Student: The target is a DUF4404 family protein from Candidatus Methylospira mobilis: MMEKIMSKSEISRALDALRQEIDQIENSAHDDKQRLLALLDTIEDSQEERTEAEAPHALLSEVSEALTEFEVKHPSITGILNDILVILGNSGI

The starting nanobody, numbered sequentially rather than by an antibody scheme, is: QVQLQESGGGLVQAGGSLRLSCAASGHTSSLRATGWFRQAPGKEREFVGAITSSGRVTSYADSVKDRFTISRDNAKNTVYLEMNNLKPEDTAVYYCAARKRVFLDLYDEDGYDYWGQGTQVTVSS

In silico complex, binder last:
């Protein structure tokens, strides 16, 4: 029970950090910004208690793809995406 | 294993409004986003807009951004396209499509796994 509370707090903080970094993406990278916002929304939706269970492996795969794609273009985001990948993998999402 | 059915198409005068529905059935819990596309005679199918499964994130083509609104009712597994201030250029078959992945360009039709049959919208001048 305490571990689930700690994991929920960890993911919430990581998602807040991700949102802050996405908000700073230049409008010239609008497509990248939109893709990251949709991913963020999907992760947030998966953490809501009323939402139907989503396939956690598929979501982890999408986070990993985002990390790989943006490693060079948006390096400030890659660390946060890696944190999210670890948290989601440990929680069994 | 997902079926999509559009409804609400028809004939409307320029300046009018129309609301399309896209009802989803089957394994809908796997879906991450729903999009609307349209195809006019003799033209390639083009993106209209999309909405994530939560309903919180939307994207629109520039040509419709200020006139069309996408929303969803998760209790009904239904996505809506509300079209206002319609123009003859909006005449097309409108398709809804759904996808299992969200981290792709939402405007790219190759990212969509399931497609409806389409509904005709005709805007008279």
């Amino acid at each position: 029970m305490m571990e689930k509370i700690m994991s929920k707090s960890e993911i919430s903080r990581a998602l807040d950090a991700l949102r802050q970094e996405i908000d700073q993406i230049e409008n010239s990278a609008h497509d990248d910004k939109q893709r990251l916002l949709a991913l963020l929304d999907t992760i947030e939706d998966s953490q809501e208690e009323r939402t139907e269970a989503e396939a956690p492996h598929a979501l982890l795969s999408e986070v990993s793809e985002a990390l790989t794609e943006f490693e060079v273009k948006h390096p400030s985001i890659t660390g946060i995406l890696n944190d999210i990948l670890v948290i989601l993998g440990n929680s069994g999402i | 294993q997902v079926q999509l059915q559009e409804s609400g198409g028809g004939l409307v005068q320029a300046g009018g409004s129309l609301r399309l529905s896209c009802a989803a059935s089957g394994h809908t819990s796997s879906l991450r986003a729903t999009g609307w596309f349209r195809q006019a005679p003799g033209k390639e199918r083009e993106f209209v807009g999309a909405i994530t499964s939560s309903g919180r994130v939307t994207s629109y083509a520039d040509s419709v951004k200020d006139r069309f609104t996408i929303s969803r009712d998760n209790a009904k597994n239904t996505v809506y396209l509300e079209m206002n201030n319609l123009k003859p250029e909006d005449t097309a078959v409108y398709y809804c499509a759904a996808r299992k992945r969200v981290f792709l360009d939402l405007y790219d039709e190759d990212g969509y796994d399931y497609w409806g049959q389409g509904t005709q919208v005709t805007v008279s001048s």

Tutor: All structures and binding outcomes here are computed predictions, not measurements.

Student: Is predicted binding to the target lower or higher after S59M?

Tutor: Lower. Ser59, in the binder's CDR2, only grazes the target's Gln34, and with methionine the complex has no reliable predicted arrangement. A longer side chain may be hard to accommodate at this edge. The starting design remains the reference.

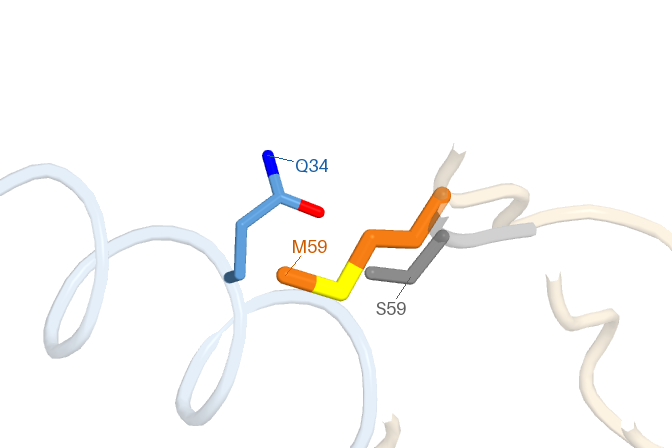
S59M beside target Gln34, with the old side chain in gray, the new one in orange and the target in blue. Each close-up shows one of several predicted models, with close polar atoms joined by dashes; the text follows the consensus of the predictions, so the two can differ.

Student: Claim: the V102T variant and the reference bind about equally. True or false?

Tutor: False; the variant is predicted to bind far worse. Val102 in CDR3 rests against the target's Ala38, Leu39 and Thr42, and its backbone hydrogen-bonds to Glu62. The variant cannot be placed with confidence. Threonine has nearly valine's shape, so the likely trouble is a hydroxyl in a largely nonpolar patch.

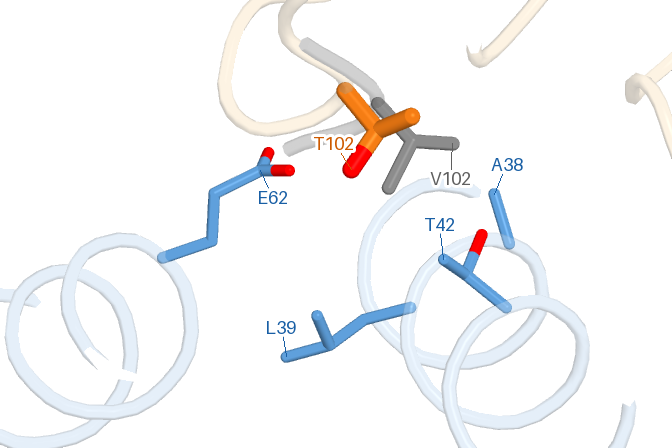
V102T laid onto the reference pose, with target Ala38, Leu39, Thr42 and Glu62.

Student: Is it true that V57F would leave binding unaffected?

Tutor: No, predicted binding drops sharply. Val57 in CDR2 lies against the target's Asp41, and phenylalanine leaves no dependable pose. Its ring may be too bulky so close to the target helix.

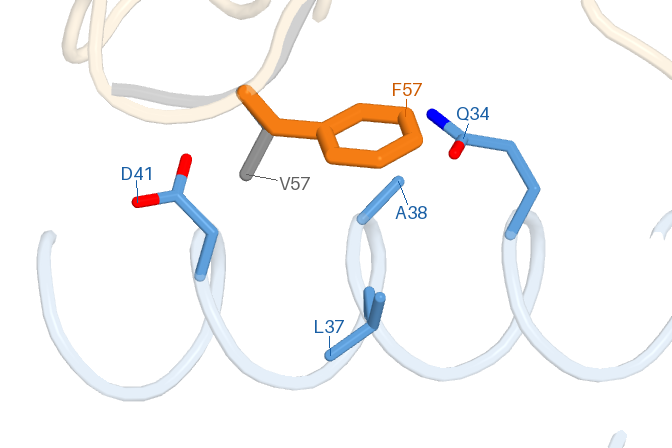
V57F laid onto the reference pose, with target Gln34, Leu37, Ala38 and Asp41.

Student: What's the likely effect of D105P?

Tutor: A predicted gain in binding, so this variant becomes the reference. Asp105 in CDR3 forms a salt bridge with the target's Arg35, whereas proline packs against that arginine. The binder's Phe103 gains contact with target Glu69 and loses Leu39, while the binder's Tyr107 now leans on target Asp31. Proline restricts the backbone, and may steady the loop enough to outweigh the lost charge pair.

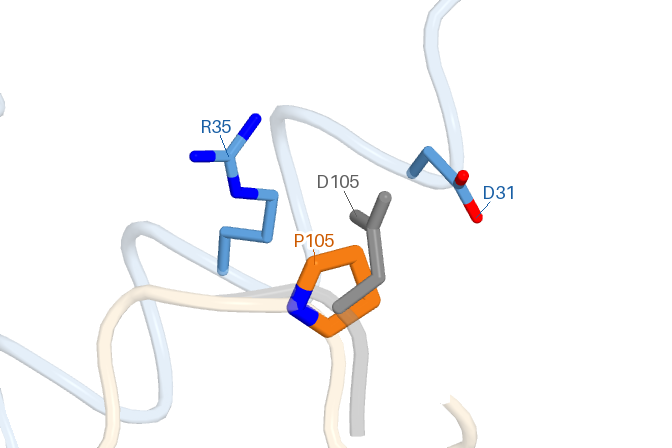
D105P with target Asp31 and Arg35.

Student: Might V102M, added to that reference, be expected to bind more poorly?

Tutor: Yes, much poorer binding is expected. Valine's fit against target Ala38, Leu39 and Thr42 gives way to an uncertain placement. Methionine is nonpolar but longer, so together with threonine it suggests that both size and polarity matter here.

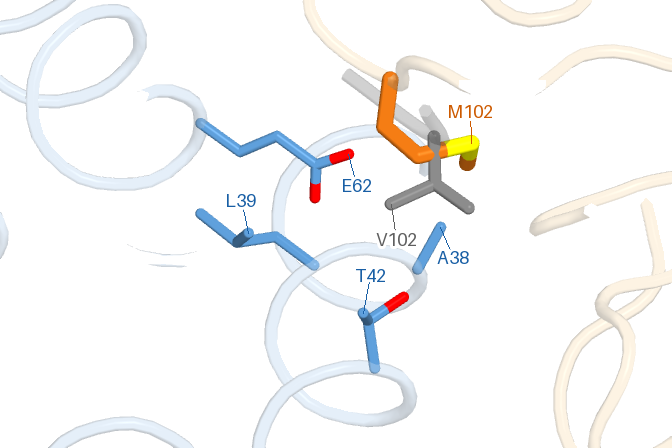
V102M with target Ala38, Leu39, Thr42 and Glu62.

Student: Is the L104V variant a stronger binder?

Tutor: No, it's predicted to be far weaker. Leu104 in CDR3 only brushes the target's Arg35, yet valine yields no trustworthy pose. That faint contact doesn't explain the loss; perhaps branching next to the backbone disturbs the loop.

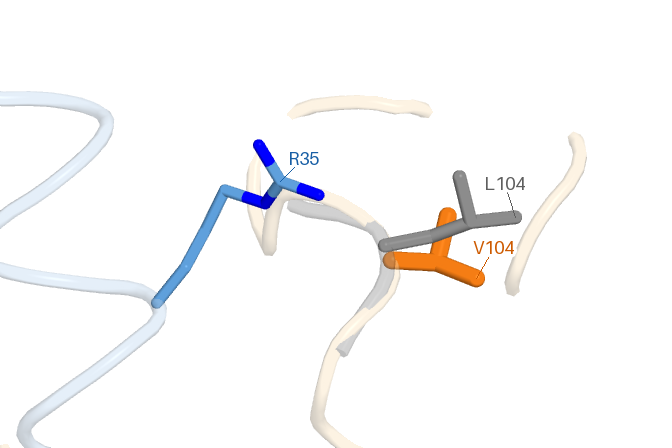
L104V with target Arg35.

Student: Is binding lower or higher after R101Q?

Tutor: Much lower, in the prediction. Arg101 in CDR3 lies along the target's Glu62 and forms a salt bridge with Glu65. The glutamine variant has no convincing placement, plausibly because a shorter, neutral side chain cannot complement this acidic stretch of helix.

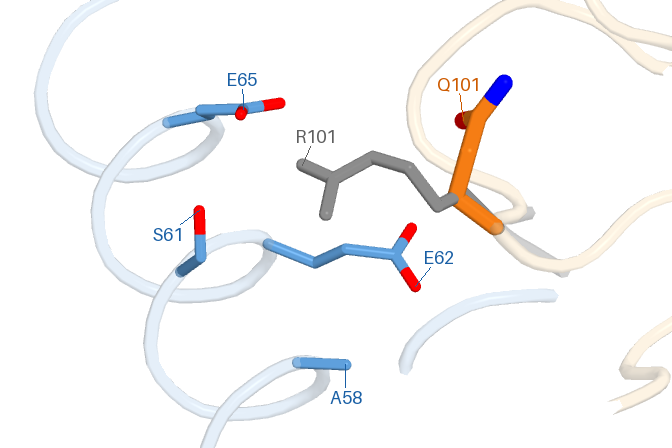
R101Q laid onto the reference pose, with target Ala58, Ser61, Glu62 and Glu65.

Student: Claim: the R32K variant binds about as well as the reference. True or false?

Tutor: False; it is predicted to bind worse. Arg32 in CDR1 touches the target's Thr42, and with lysine the binding geometry is uncertain. Lysine keeps the positive charge, so charge alone seems insufficient here.

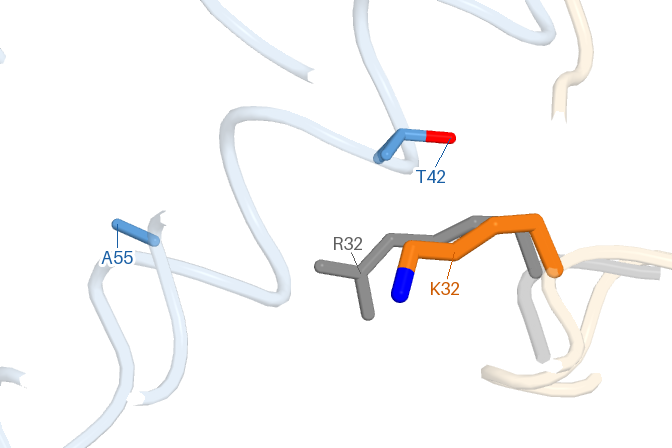
R32K with target Thr42 and Ala55.

Student: Would R32F leave binding unaffected?

Tutor: No, computed binding falls steeply. No reliable pose shows whether phenylalanine replaces arginine's contact with target Thr42. A rigid, nonpolar ring may fit badly where a flexible, polar side chain sits.

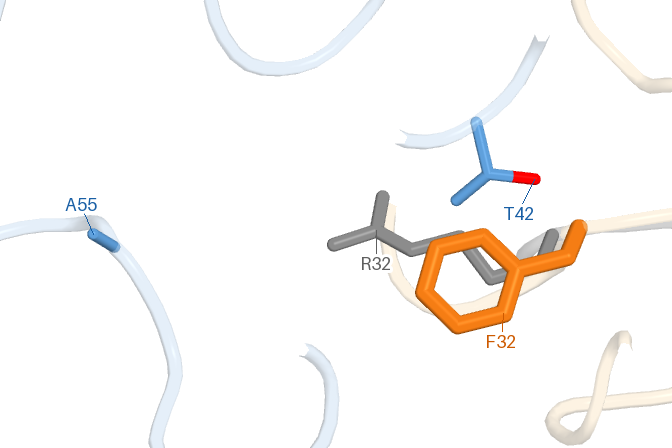
R32F with target Thr42 and Ala55.

Student: And the likely effect of R32A?

Tutor: A predicted loss in binding. Alanine gives up target Thr42 and finds no lasting contact of its own, although the binder's Arg56 gains packing against target Asp41. Arginine's reach and shape appear useful, and trimming it seems less harmful than putting a ring there.

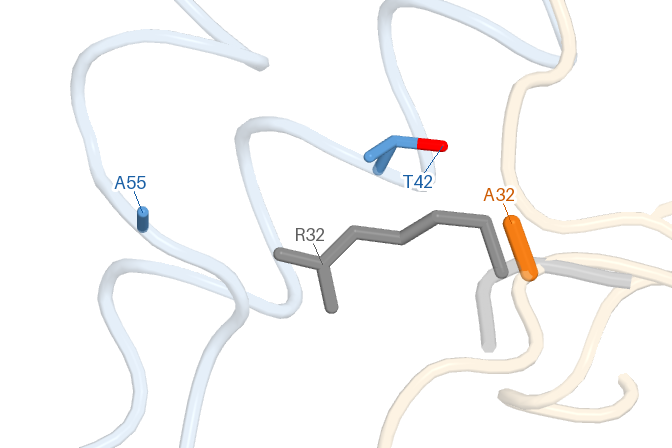
R32A with target Thr42 and Ala55.

Student: Might the S59R variant bind more poorly?

Tutor: Yes, far poorer binding is expected. Serine's light touch on target Gln34 gives way to an unsettled complex. As with methionine, length may be the problem, though so marginal a contact cannot establish that. The reference still carries only D105P.

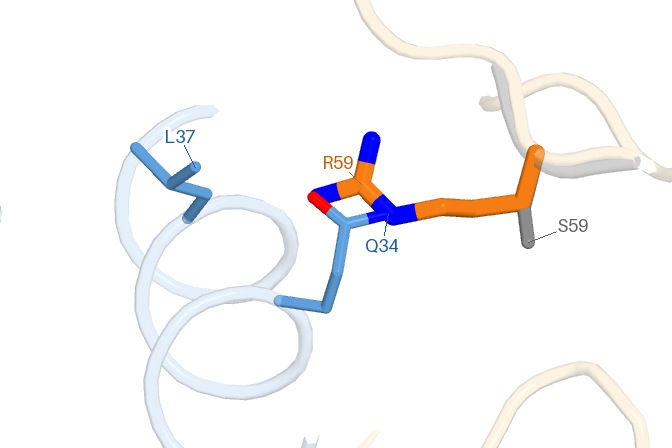
S59R laid onto the reference pose, with target Gln34 and Leu37.

Student: Is the Y107K variant a stronger binder?

Tutor: Yes, it's predicted to be stronger. Tyr107 in CDR3 hydrogen-bonds to the target's Asp31 and rests against it, while lysine forms a salt bridge with the same residue. A positive amine probably suits that carboxylate better than a neutral phenol does. The reference is now D105P/Y107K.

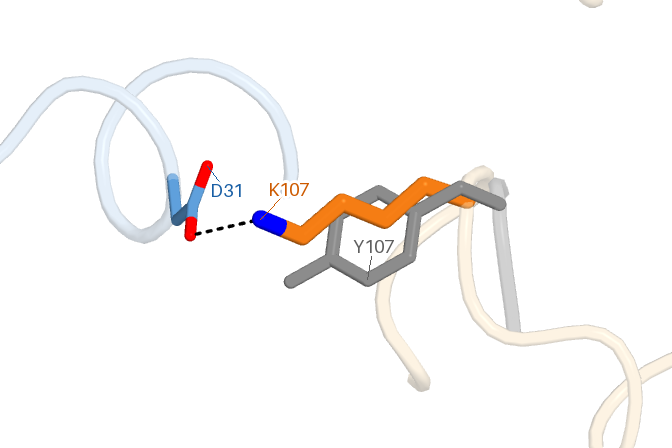
Y107K with target Asp31.

Student: Is binding lower or higher after R56A?

Tutor: Predicted binding is far lower. Arg56 in CDR2 forms salt bridges with the target's Asp41, on a helix, and Glu48, in a loop. Alanine has neither the charge nor the reach for those, which probably explains why the variant finds no clear seat on the target.

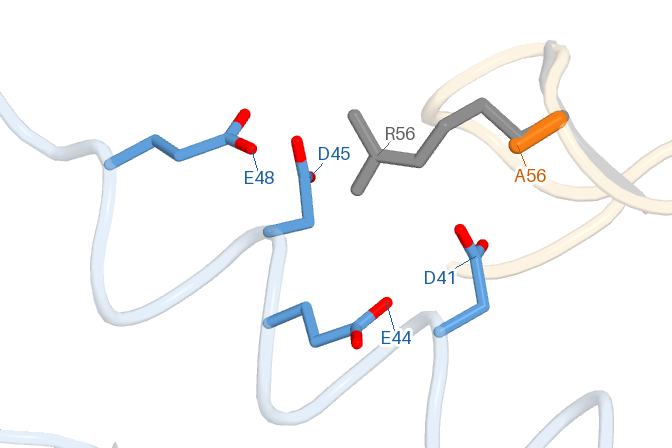
R56A laid onto the reference pose, with target Asp41, Glu44, Asp45 and Glu48.

Student: Claim: the F103Y variant and the reference bind about equally. True or false?

Tutor: False; the variant is expected to bind much worse. Phe103 in CDR3 nestles among the target's Arg35, Glu65, Ala66, Glu69 and Phe70, with backbone hydrogen bonds to Arg35 and Glu62. Tyrosine gives no dependable arrangement. A hydroxyl at the ring's tip may be crowded, or buried without a partner.

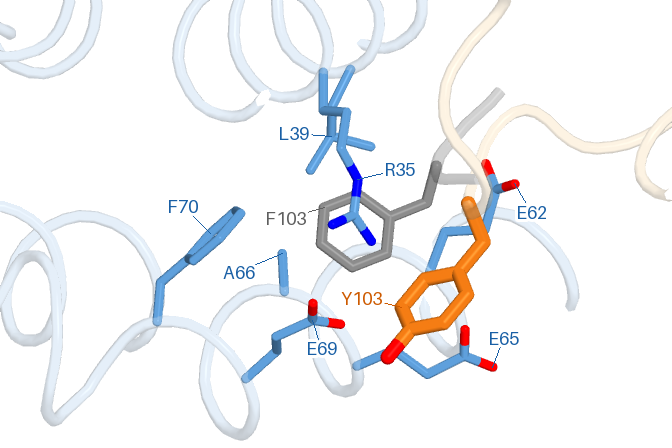
F103Y laid onto the reference pose, with target residues including Arg35, Ala66, Glu69 and Phe70.

Student: Is it true that R101E would leave binding unaffected?

Tutor: No, modelled binding drops greatly. The binder adopts a different pose, in which Glu101 merely skims the target's Ser64 and arginine's contacts with target Glu62 and Glu65 are gone. Repulsion between carboxylates is a likely cause. Taken with glutamine, this points to a need for positive charge.

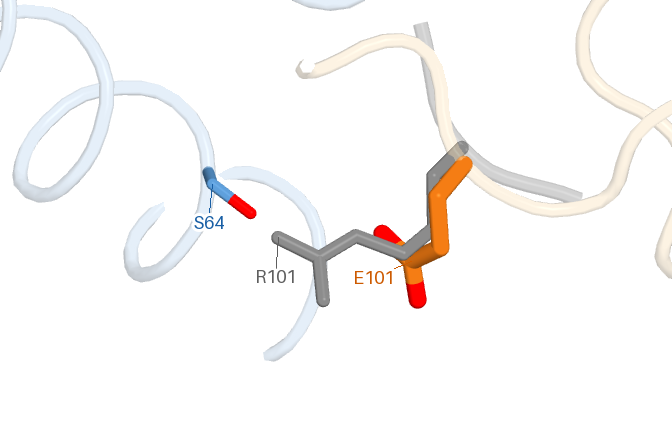
R101E with target Ser64, the old binder laid onto the new pose.

Student: What's the likely effect of F103W?

Tutor: A predicted gain in binding. Tryptophan keeps phenylalanine's backbone hydrogen bonds and packing partners, adds packing against the target's Leu36, Leu39 and Glu62, and hydrogen-bonds to Glu69. The larger indole probably fills the space between the helices more fully, and its NH offers a donor in a different place from tyrosine's hydroxyl. The reference becomes F103W/D105P/Y107K.

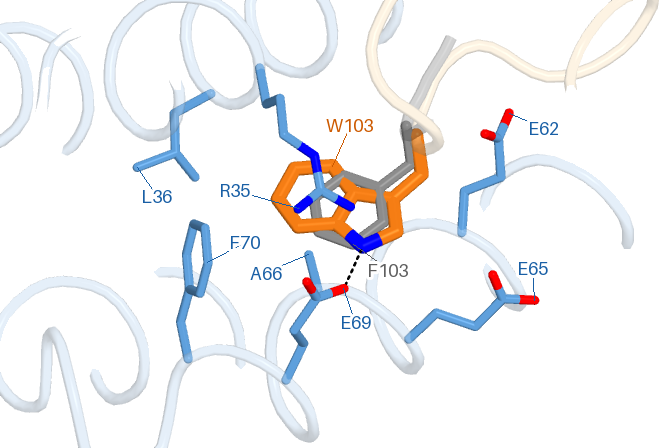
F103W with target residues including Arg35, Leu36, Glu62, Glu69 and Phe70.

Student: Might the T52S variant be expected to bind more poorly?

Tutor: Yes, much poorer binding is expected. Thr52 in CDR2 hydrogen-bonds to the target's Asp41. Serine retains a hydroxyl, yet the variant cannot be positioned reliably, so that bond alone doesn't explain the result. Threonine's methyl may help orient the hydroxyl or support the loop.

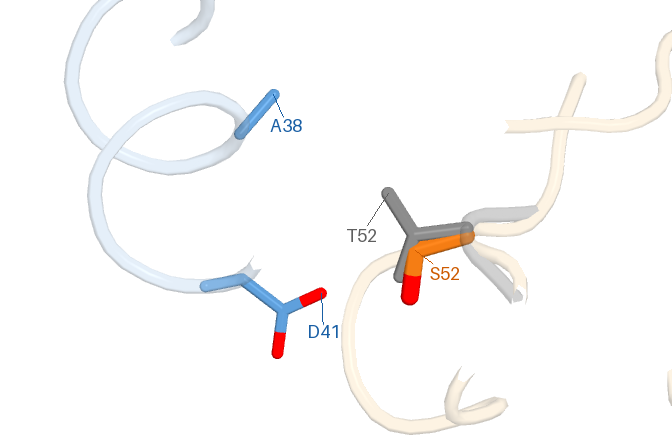
T52S laid onto the reference pose, with target Ala38 and Asp41.

Student: Is the W103L variant a stronger binder?

Tutor: No, it's predicted to be far weaker. Leucine keeps the backbone hydrogen bonds and still lies against target Glu62, Glu65 and Ala66. It loses packing with Arg35, Leu36, Leu39, Glu69 and Phe70, along with the hydrogen bond to Glu69, and the binder's Val102 leaves target Thr42. Leucine seems too small to span this site.

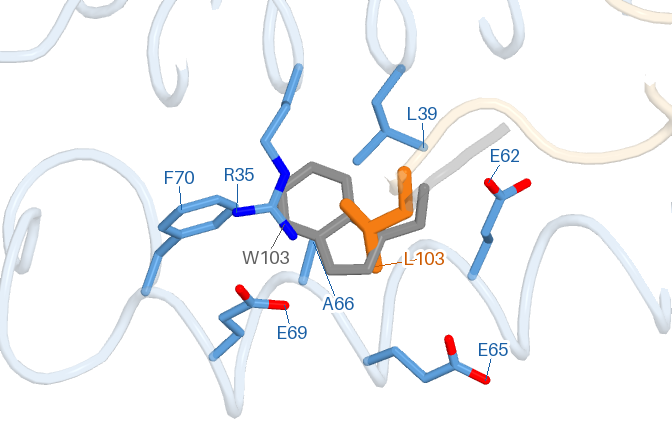
W103L with target residues including Arg35, Leu39, Glu62, Glu65 and Ala66.

Student: Which design is best overall?

Tutor: F103W/D105P/Y107K, which is predicted to bind far better than the starting nanobody, with moderate confidence in its modelled interface. Its sequence is: QVQLQESGGGLVQAGGSLRLSCAASGHTSSLRATGWFRQAPGKEREFVGAITSSGRVTSYADSVKDRFTISRDNAKNTVYLEMNNLKPEDTAVYYCAARKRVWLPLKDEDGYDYWGQGTQVTVSS

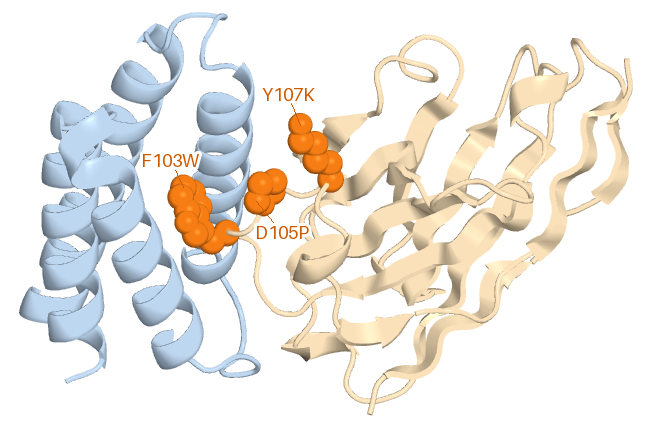
The whole final complex, with the target in pale blue, the binder in pale orange and the F103W/D105P/Y107K side chains as orange spheres.

Student: So what does this target want from a binder?

Tutor: The predictions favor a CDR3 that sets closely fitting nonpolar side chains against the target's helices. Binder position 103 does best with tryptophan, which reaches from target Leu36 and Leu39 across to Glu69 and Phe70. Position 102 suits a compact valine, and position 105 a proline against target Arg35.

Around that core, they favor positive charges facing the target's acids: Arg56 toward Asp41 and Glu48, Arg101 toward Glu65, and Lys107 toward Asp31. The binder's Thr52 and Ser54 supply hydrogen bonds to target Asp41, though no variant tests Ser54, and its Arg32 is best kept against target Thr42.

They disfavor removing the binder's charge at 56 or 101, adding bulk at 57 or 59, a polar or longer side chain at 102, and tyrosine or leucine at 103. Even the conservative substitutions T52S, L104V and R32K are predicted to weaken binding, so chemical resemblance alone is a poor guide to what this interface tolerates.